A phenylalanine on a helix of the target stands in the middle of this site, with methionines nearby and polar loops around the edge. The target is a Soul heme-binding protein from the Bacteroidota/Chlorobiota group, possibly one domain of it, and the binder is a 72-residue minibinder. All structures here are computed, and every effect comes from a predicted rating of the interface, with nothing measured.

Target sequence: MKNILIIVLSLFSNFLMSQVEQQNYNTLQTFNKVEIREYPPAIYASVTTEDNNNSQFGILAGYIFGGNENKQKIAMTAPVHMHQNKLEKSSTMSFVMPSEYKIDELSKPNDERIEITKSVTKRYAAISYTGYNNSEKFNKYKSLLTRQLQKENIKTVGDPIYLGYDPPYKFWNRKNEVLIEIN

Starting binder: MTIKEVEEEYDATSRKFKDADDLEKELLKNIGDDDDDEDKKFDIQNMFPEIMMFFVQQLQPLEKLYDELKAQ

Backbone model:
């Protein structure tokens, strides 16, 4: 508790930064608070852990601060992708690499748990909500999203993903999203 | 800002990042595997990335500024 209070207090002393690159997508359709989106190819640095003994963010942060063969420093972007695979009892966190890079321009991670991948164009359904996120809100909007997709006979692929956009000092107009791949 | 001031701010912010990272690991290790514990895991895994992202967003401009001042 004391350490959490110290961290919160330090946020107020250091809060004056910064804009980061936002991941691009095309909105194809909007209905009942749901957006149908097309995400073009993007490069992700991802880490998957099964036992939650590791800070996934800390592992990925190490990569962008030069924890790679060429000591390349890579700018942070938004959103951070987070999802859990309940069947395998694992979770994955992904950073989106800045759009300026091709995959061959990204240095090999020193940490073997990090995987660098390039996605293909895919369609997703998204629902957005405000405020600070927690499991109750995520589950509420996940349920709302899946119900709306069922009403429209839209089939989903895989697990829902949480997208976080905002630093903790931004208490207004916060953006949280549940994302799920669709056919 | 002077080089010394940039170094001090960078070091202080780096320690805060490390403390957040360590605290997340500690909290995650103390969680069980039942349904209530899954919600606690989600809440921890959601809160700490935001905190750490805030520190990363401070550290990257400081590092760039340091490199610019050293290059003079």

The binder's second helix runs across that phenylalanine, target Phe57, while its first helix lies by target Asn52, Ser55 and Ala61. All mutations are in the binder.

The first mutant, Lys16Arg with Glu50Leu and Phe54Leu, ranks far worse than the start. Binder Lys16, in the first helix, has no lasting contact to lose. In the second helix, Glu50 forms a salt bridge with target Arg174, and Phe54 rests against target Pro167, Pro168 and Tyr169. Leucine supplies neither a charge nor a flat ring, which may explain the drop, but the mutant cannot be placed reliably.

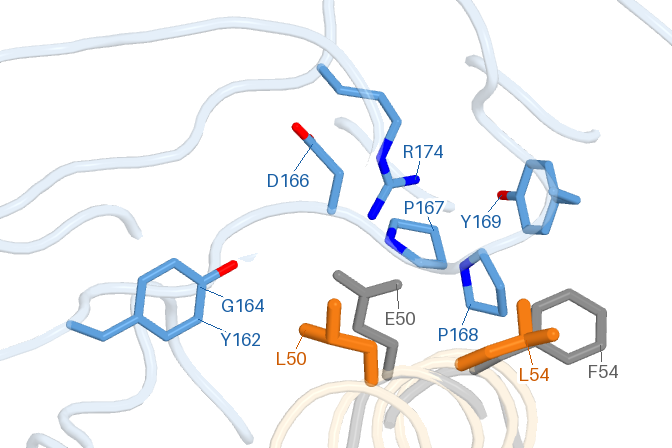
Glu50Leu and Phe54Leu near target Pro167, Pro168, Tyr169 and Arg174, with old side chains gray, new ones orange and target residues blue. Here and below, any dashes link polar atoms that lie close in one sampled model; a bond that most other predictions lack is treated as absent in the text.

Glu24Lys with Phe42Met ranks worse. Binder Glu24 hydrogen-bonds to target Ser55, whereas lysine only grazes it. The ring of binder Phe42 covers target Asn134, Ser135 and Phe138, and the narrower methionine retains just Ser135. Either loss could matter, and the starting design stays.

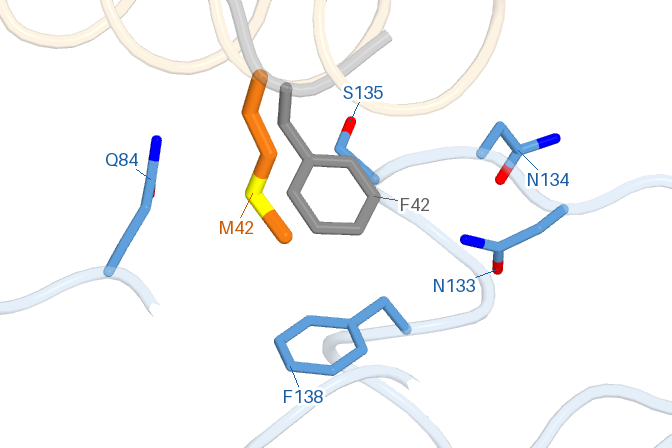
Phe42Met beside target Asn134, Ser135 and Phe138.

Val56Leu with Glu63Leu comes out far behind in the prediction. Binder Val56 nestles among target Phe57, Phe65 and Met76, where a longer side chain might not fit. Further along the helix, Glu63 pairs with target Lys73, a salt bridge leucine cannot make. The mutant's placement is too uncertain to distinguish these explanations.

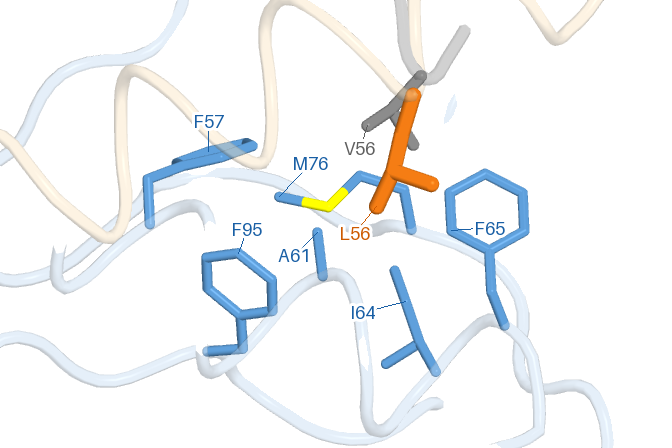
Val56Leu, laid onto the earlier design's pose, among target Phe57, Phe65 and Met76.

Asn46Arg with Pro61Ala ranks far better. Binder Asn46 touches target Asn133 and Tyr162; arginine keeps Tyr162 and reaches Met82, its long side chain plausibly suiting these larger, less polar neighbors. At binder position 61, contact moves from target Met17 to Leu16, and alanine restores the backbone NH that proline lacks, which may steady the second helix. The shares of credit are unknown, and both mutations carry forward in the best design so far.

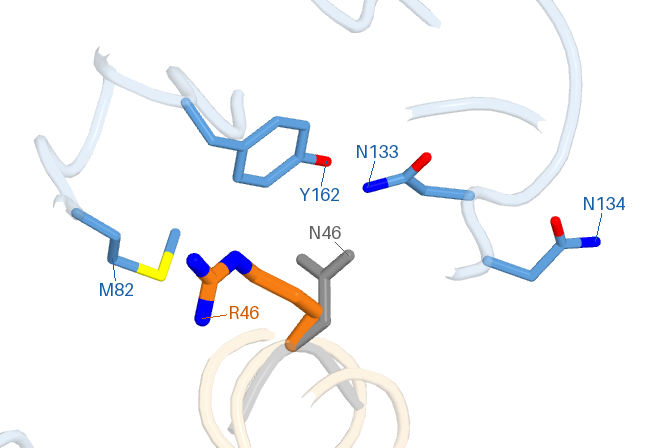
Asn46Arg with target Met82, Asn133 and Tyr162.

Leu28Ile with Glu50Ile ranks far worse than this new reference. Either side chain at binder position 28 touches target Asn52. Binder Ile50 finds target Gly164 and Pro167 but gives up the salt bridge to Arg174. Nonpolar contact seems a poor exchange for a polar partner to that arginine, though isoleucine also suits helices less well than either residue it replaces.

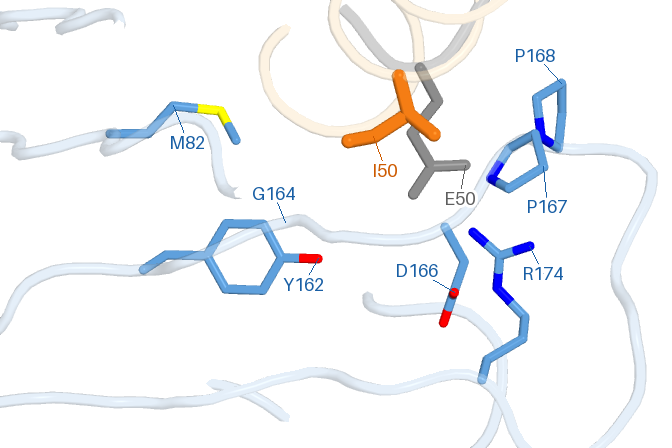
Glu50Ile near target Gly164, Pro167 and Arg174.

With Gln45Arg and Met53Arg, the design ranks worse. Binder position 45 trades hydrogen bonds to target Asn52 and Gln84 for ones to Ser91 and the Asp51 backbone. Binder Arg53 keeps methionine's contacts with target Phe57, Met76 and Ala78 and adds a hydrogen bond to the Tyr165 backbone. Binder Pro49 loses touch with target Met82, but the contacts do not clearly explain the decline.

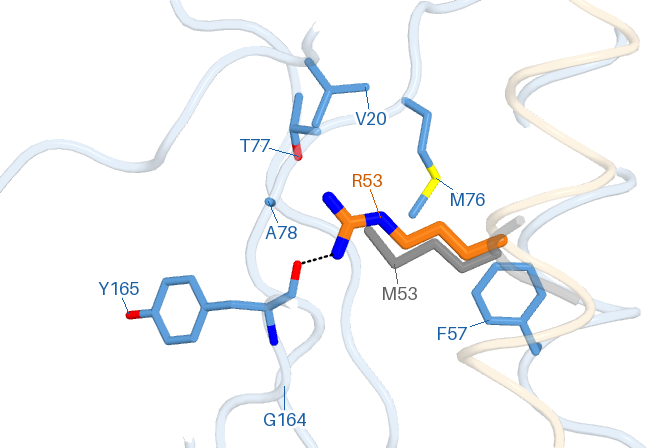
Met53Arg among target Phe57, Met76, Ala78 and Tyr165.

Phe42His with Asp43Leu falls far behind in the prediction. Binder His42 hydrogen-bonds to target Gln84 instead of covering Asn134, Ser135 and Phe138. Binder Asp43 bonds to the backbone of target Ser135, while leucine makes no lasting contact. Together the mutations appear to loosen the second helix's hold around Ser135.

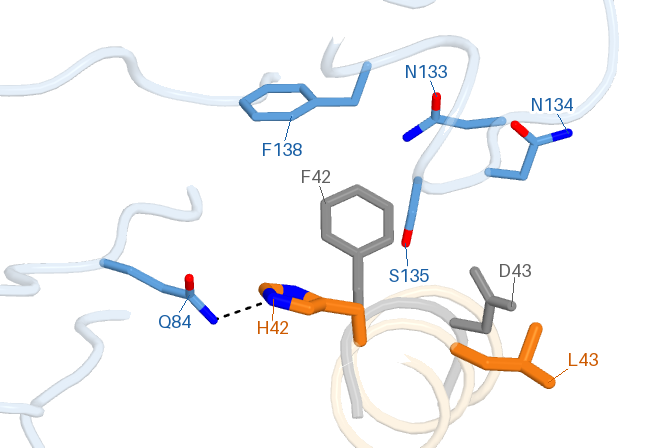
Phe42His and Asp43Leu near target Gln84, Ser135 and Phe138.

The combination of Gln45His, Gln58Met and Leu59Tyr ranks far worse. Before mutation, binder Gln45 hydrogen-bonds to target Asn52 and Gln84, Gln58 brushes target Leu16 and Met17, and Leu59 leans on target Phe65. Histidine could miss those bonds, or tyrosine could crowd Phe65, but without a dependable model of the complex the cause stays open.

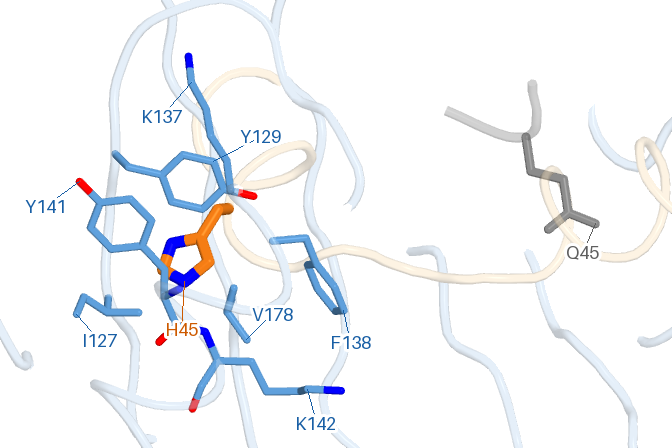
Gln45His, laid onto the earlier design's pose, with target Tyr129, Lys137, Phe138 and Tyr141.

Phe42Leu with Gln57Phe ranks worse. Binder Leu42 contacts target Gln84 and lets go of Asn134, Ser135 and Phe138. The new ring at binder position 57 keeps target Val20 and adds Met76. Methionine, histidine and leucine at position 42 all lose Phe138, suggesting a need for phenylalanine's broad ring, although each comes with another mutation.

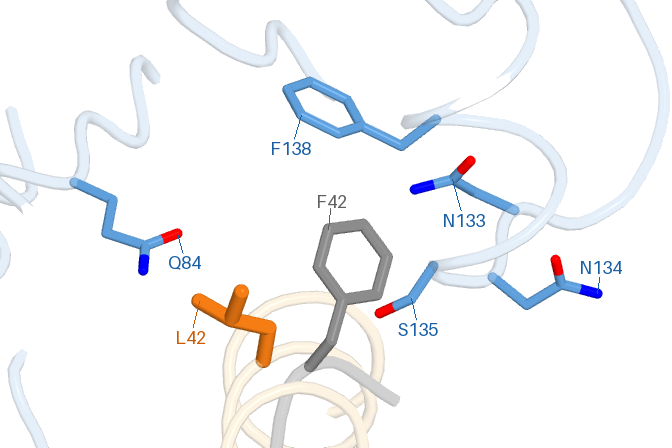
Phe42Leu between target Gln84 and Phe138.

Glu24Asp, Arg46Gln and Gln58Asn together rank far worse. The shorter binder Asp24 bonds to target Asn54 in place of Ser55, and Asn58 settles against target Leu16. Binder Gln46 hydrogen-bonds to target Asn133 but leaves Met82 and Tyr162. That loss fits a useful role for arginine's reach, without isolating it.

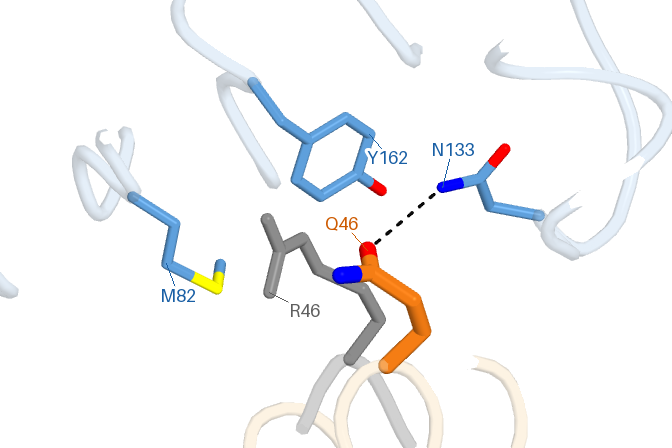
Arg46Gln with target Met82, Asn133 and Tyr162.

Phe17Lys with Glu63Asp comes out far behind in the prediction. Binder Phe17, in the first helix, lies over target Phe57, Gly58 and Ala61, a nonpolar patch ill suited to a charge. Binder Glu63 touches target Phe65 and pairs with Lys73; aspartate keeps the charge with less reach. Both explanations are tentative, since no trustworthy arrangement emerges.

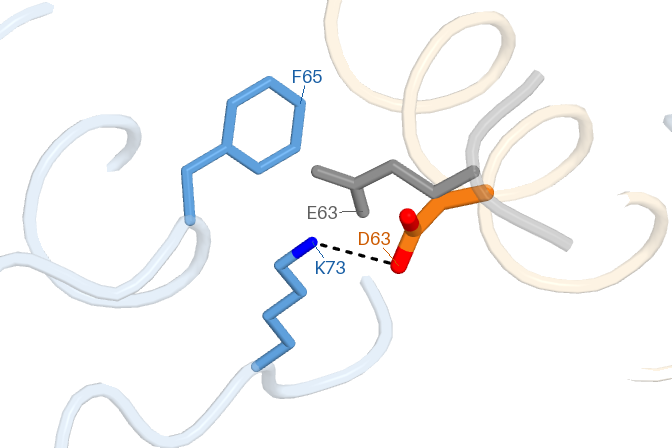
Glu63Asp near target Phe65 and Lys73.

Phe17Ser with Arg46Met also ranks far worse. Serine is probably too small to cover the patch around target Phe57 and Ala61. Methionine retains some of arginine's length for target Met82 and Tyr162, but none of its charge. The binder's position is again uncertain, so neither mutation can be singled out.

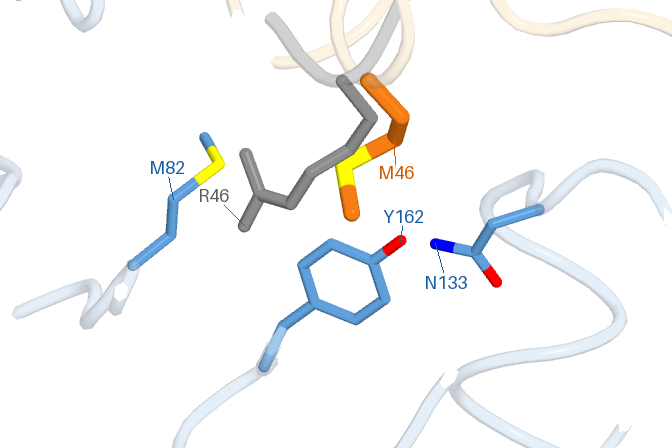
Arg46Met beside target Met82 and Tyr162.

The mutant carrying Phe17Leu, Leu28Lys and Phe54Asn ranks far worse. The binder shifts on the target, and Leu17, although hydrophobic, holds none of phenylalanine's contacts. Binder Lys28 stays against target Asn52 and adds hydrogen bonds there and at Asn54. Binder Asn54 keeps target Tyr169 but loses Pro167. New polar bonds apparently do not make up for removing the aromatic rings.

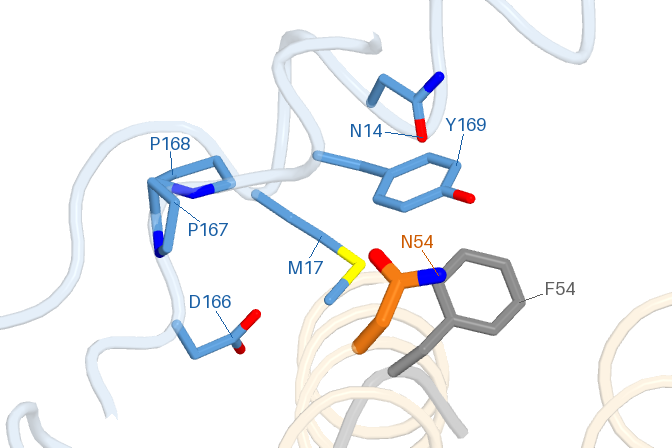
Phe54Asn near target Pro167, Pro168 and Tyr169.

Lys25Ile, Pro49Ala and Met53Arg together rank better. Binder Ile25, in the first helix, extends lysine's contact with target Ser55 to Asn53 and Asn54. Binder Ala49 only skims target Phe57, Met82 and Met93, which proline sits firmly against, but removing a mid-helix proline may favor the helix. Binder Arg53 again keeps methionine's contacts and bonds to the target Tyr165 backbone. Since it also appears in a mutant that ranks worse, its value may depend on its neighbors. Elsewhere, binder Asp39 gains a salt bridge to target Lys86, and Phe42 leaves target Asn134 and Ser135. All three mutations join the best design so far.

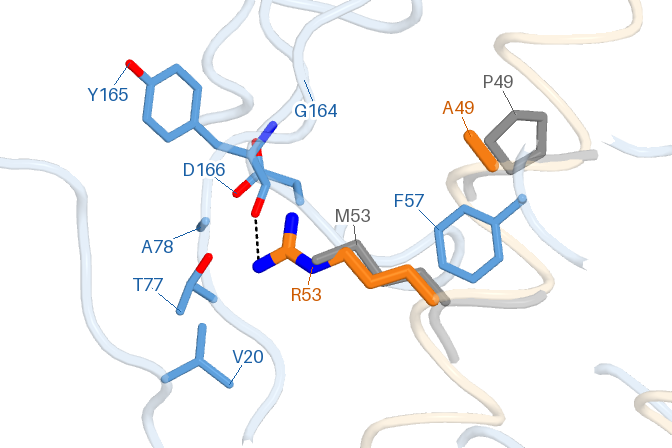
Met53Arg and Pro49Ala near target Phe57, Ala78 and Tyr165.

Asp39Glu, Gln45Arg and Glu50Ser leave the ranking about level. Binder Glu39 keeps target Ser135 and Asn139 but lacks the Lys86 salt bridge. Binder Arg45 retains glutamine's bond to target Ser91 and adds contacts with Asp51, Asn54 and Gln56. Binder Ser50 replaces the salt bridge with hydrogen bonds to target Arg174 and the Asp166 backbone. Position 50 may thus need polarity more than charge, unless gains elsewhere mask a cost. None of these is kept.

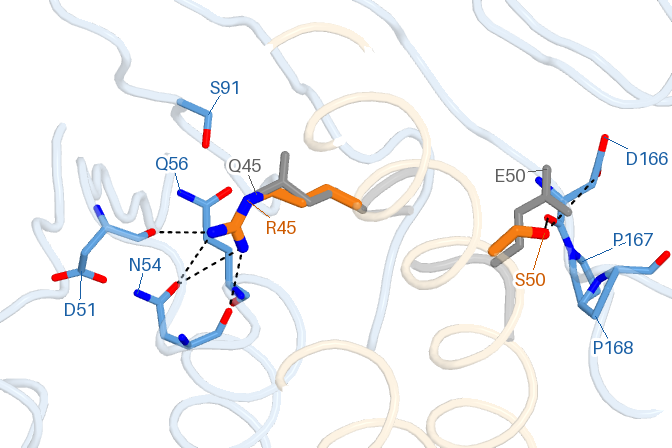
Gln45Arg and Glu50Ser with target Asp51, Asn54, Ser91 and Asp166.

Asp21Asn with Asp39Glu and Gln57Leu ranks about the same as the best design so far. Binder Asn21 still hydrogen-bonds to target Ser55, Glu39 keeps aspartate's partners, including target Lys86, and Leu57 meets target Val20 and Met76 as glutamine does. The preserved contacts fit the flat result, and the mutations are not carried forward.

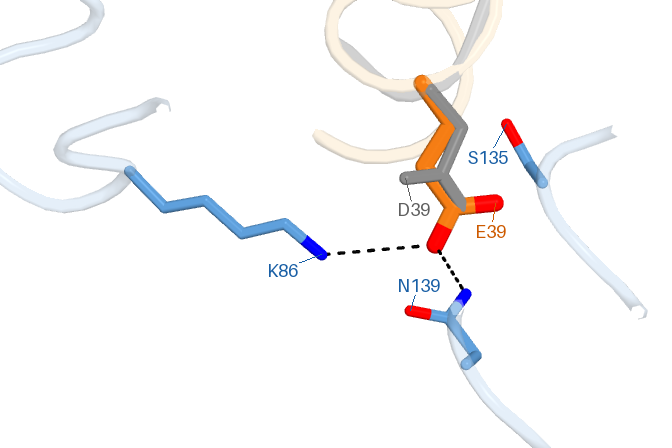
Asp39Glu with target Lys86, Ser135 and Asn139.

Ala49Trp with Ala61Ile ranks far worse. Binder Trp49 presses against target Phe57, Val80, Tyr162 and Gly164, much more than alanine does, while Ile61 loses alanine's faint touch on target Leu16 and Ser18. Binder Asp39 also loses its salt bridge to target Lys86. The bulky indole may wedge the helix out of position, though the branched isoleucine could contribute.

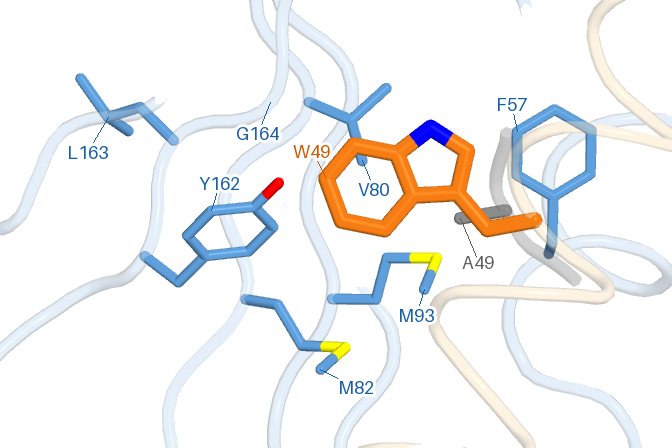
Ala49Trp among target Phe57, Val80, Tyr162 and Gly164.

The best design overall carries Lys25Ile, Asn46Arg, Pro49Ala, Met53Arg and Pro61Ala. It ranks far better than the start, and its interface is predicted with confidence.

Final binder: MTIKEVEEEYDATSRKFKDADDLEIELLKNIGDDDDDEDKKFDIQRMFAEIMRFFVQQLQALEKLYDELKAQ

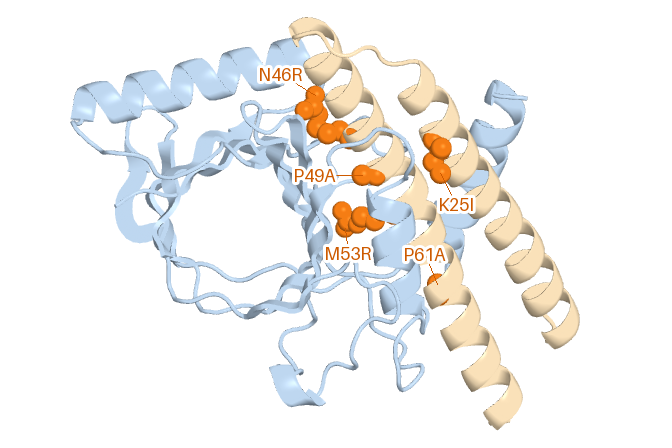
The final complex, with the target pale blue, the binder pale orange and side chains that differ from the start as orange spheres.

Every mutant combines changes, so what this target wants must be inferred from patterns. The predictions favor phenylalanine at three binder positions: 17 over target Phe57 and Ala61, 42 among target Met82, Phe138 and Tyr162, and 54 against target Pro167 and Tyr169. Between them, they favor a proline-free second helix, with alanine at 49 and 61, compact Val56 by target Phe57 and Phe65, and Arg46 reaching target Met82 and Tyr162. Binder Ile25 along the loop at target Asn53 and Arg53 by the target Tyr165 backbone are supported only together with Ala49.

Around this core, the predictions favor keeping polar partners: binder Glu24 for target Ser55, Asp43 for target Ser135, glutamate or perhaps serine at 50 for target Arg174, and Glu63 for target Lys73. Binder positions 21, 39 and 57 seem tolerant when their contacts survive. The changes to avoid, on these predictions, are replacing those phenylalanines or Arg46, putting nonpolar side chains at 43, 50 or 63, and adding tryptophan's bulk at 49.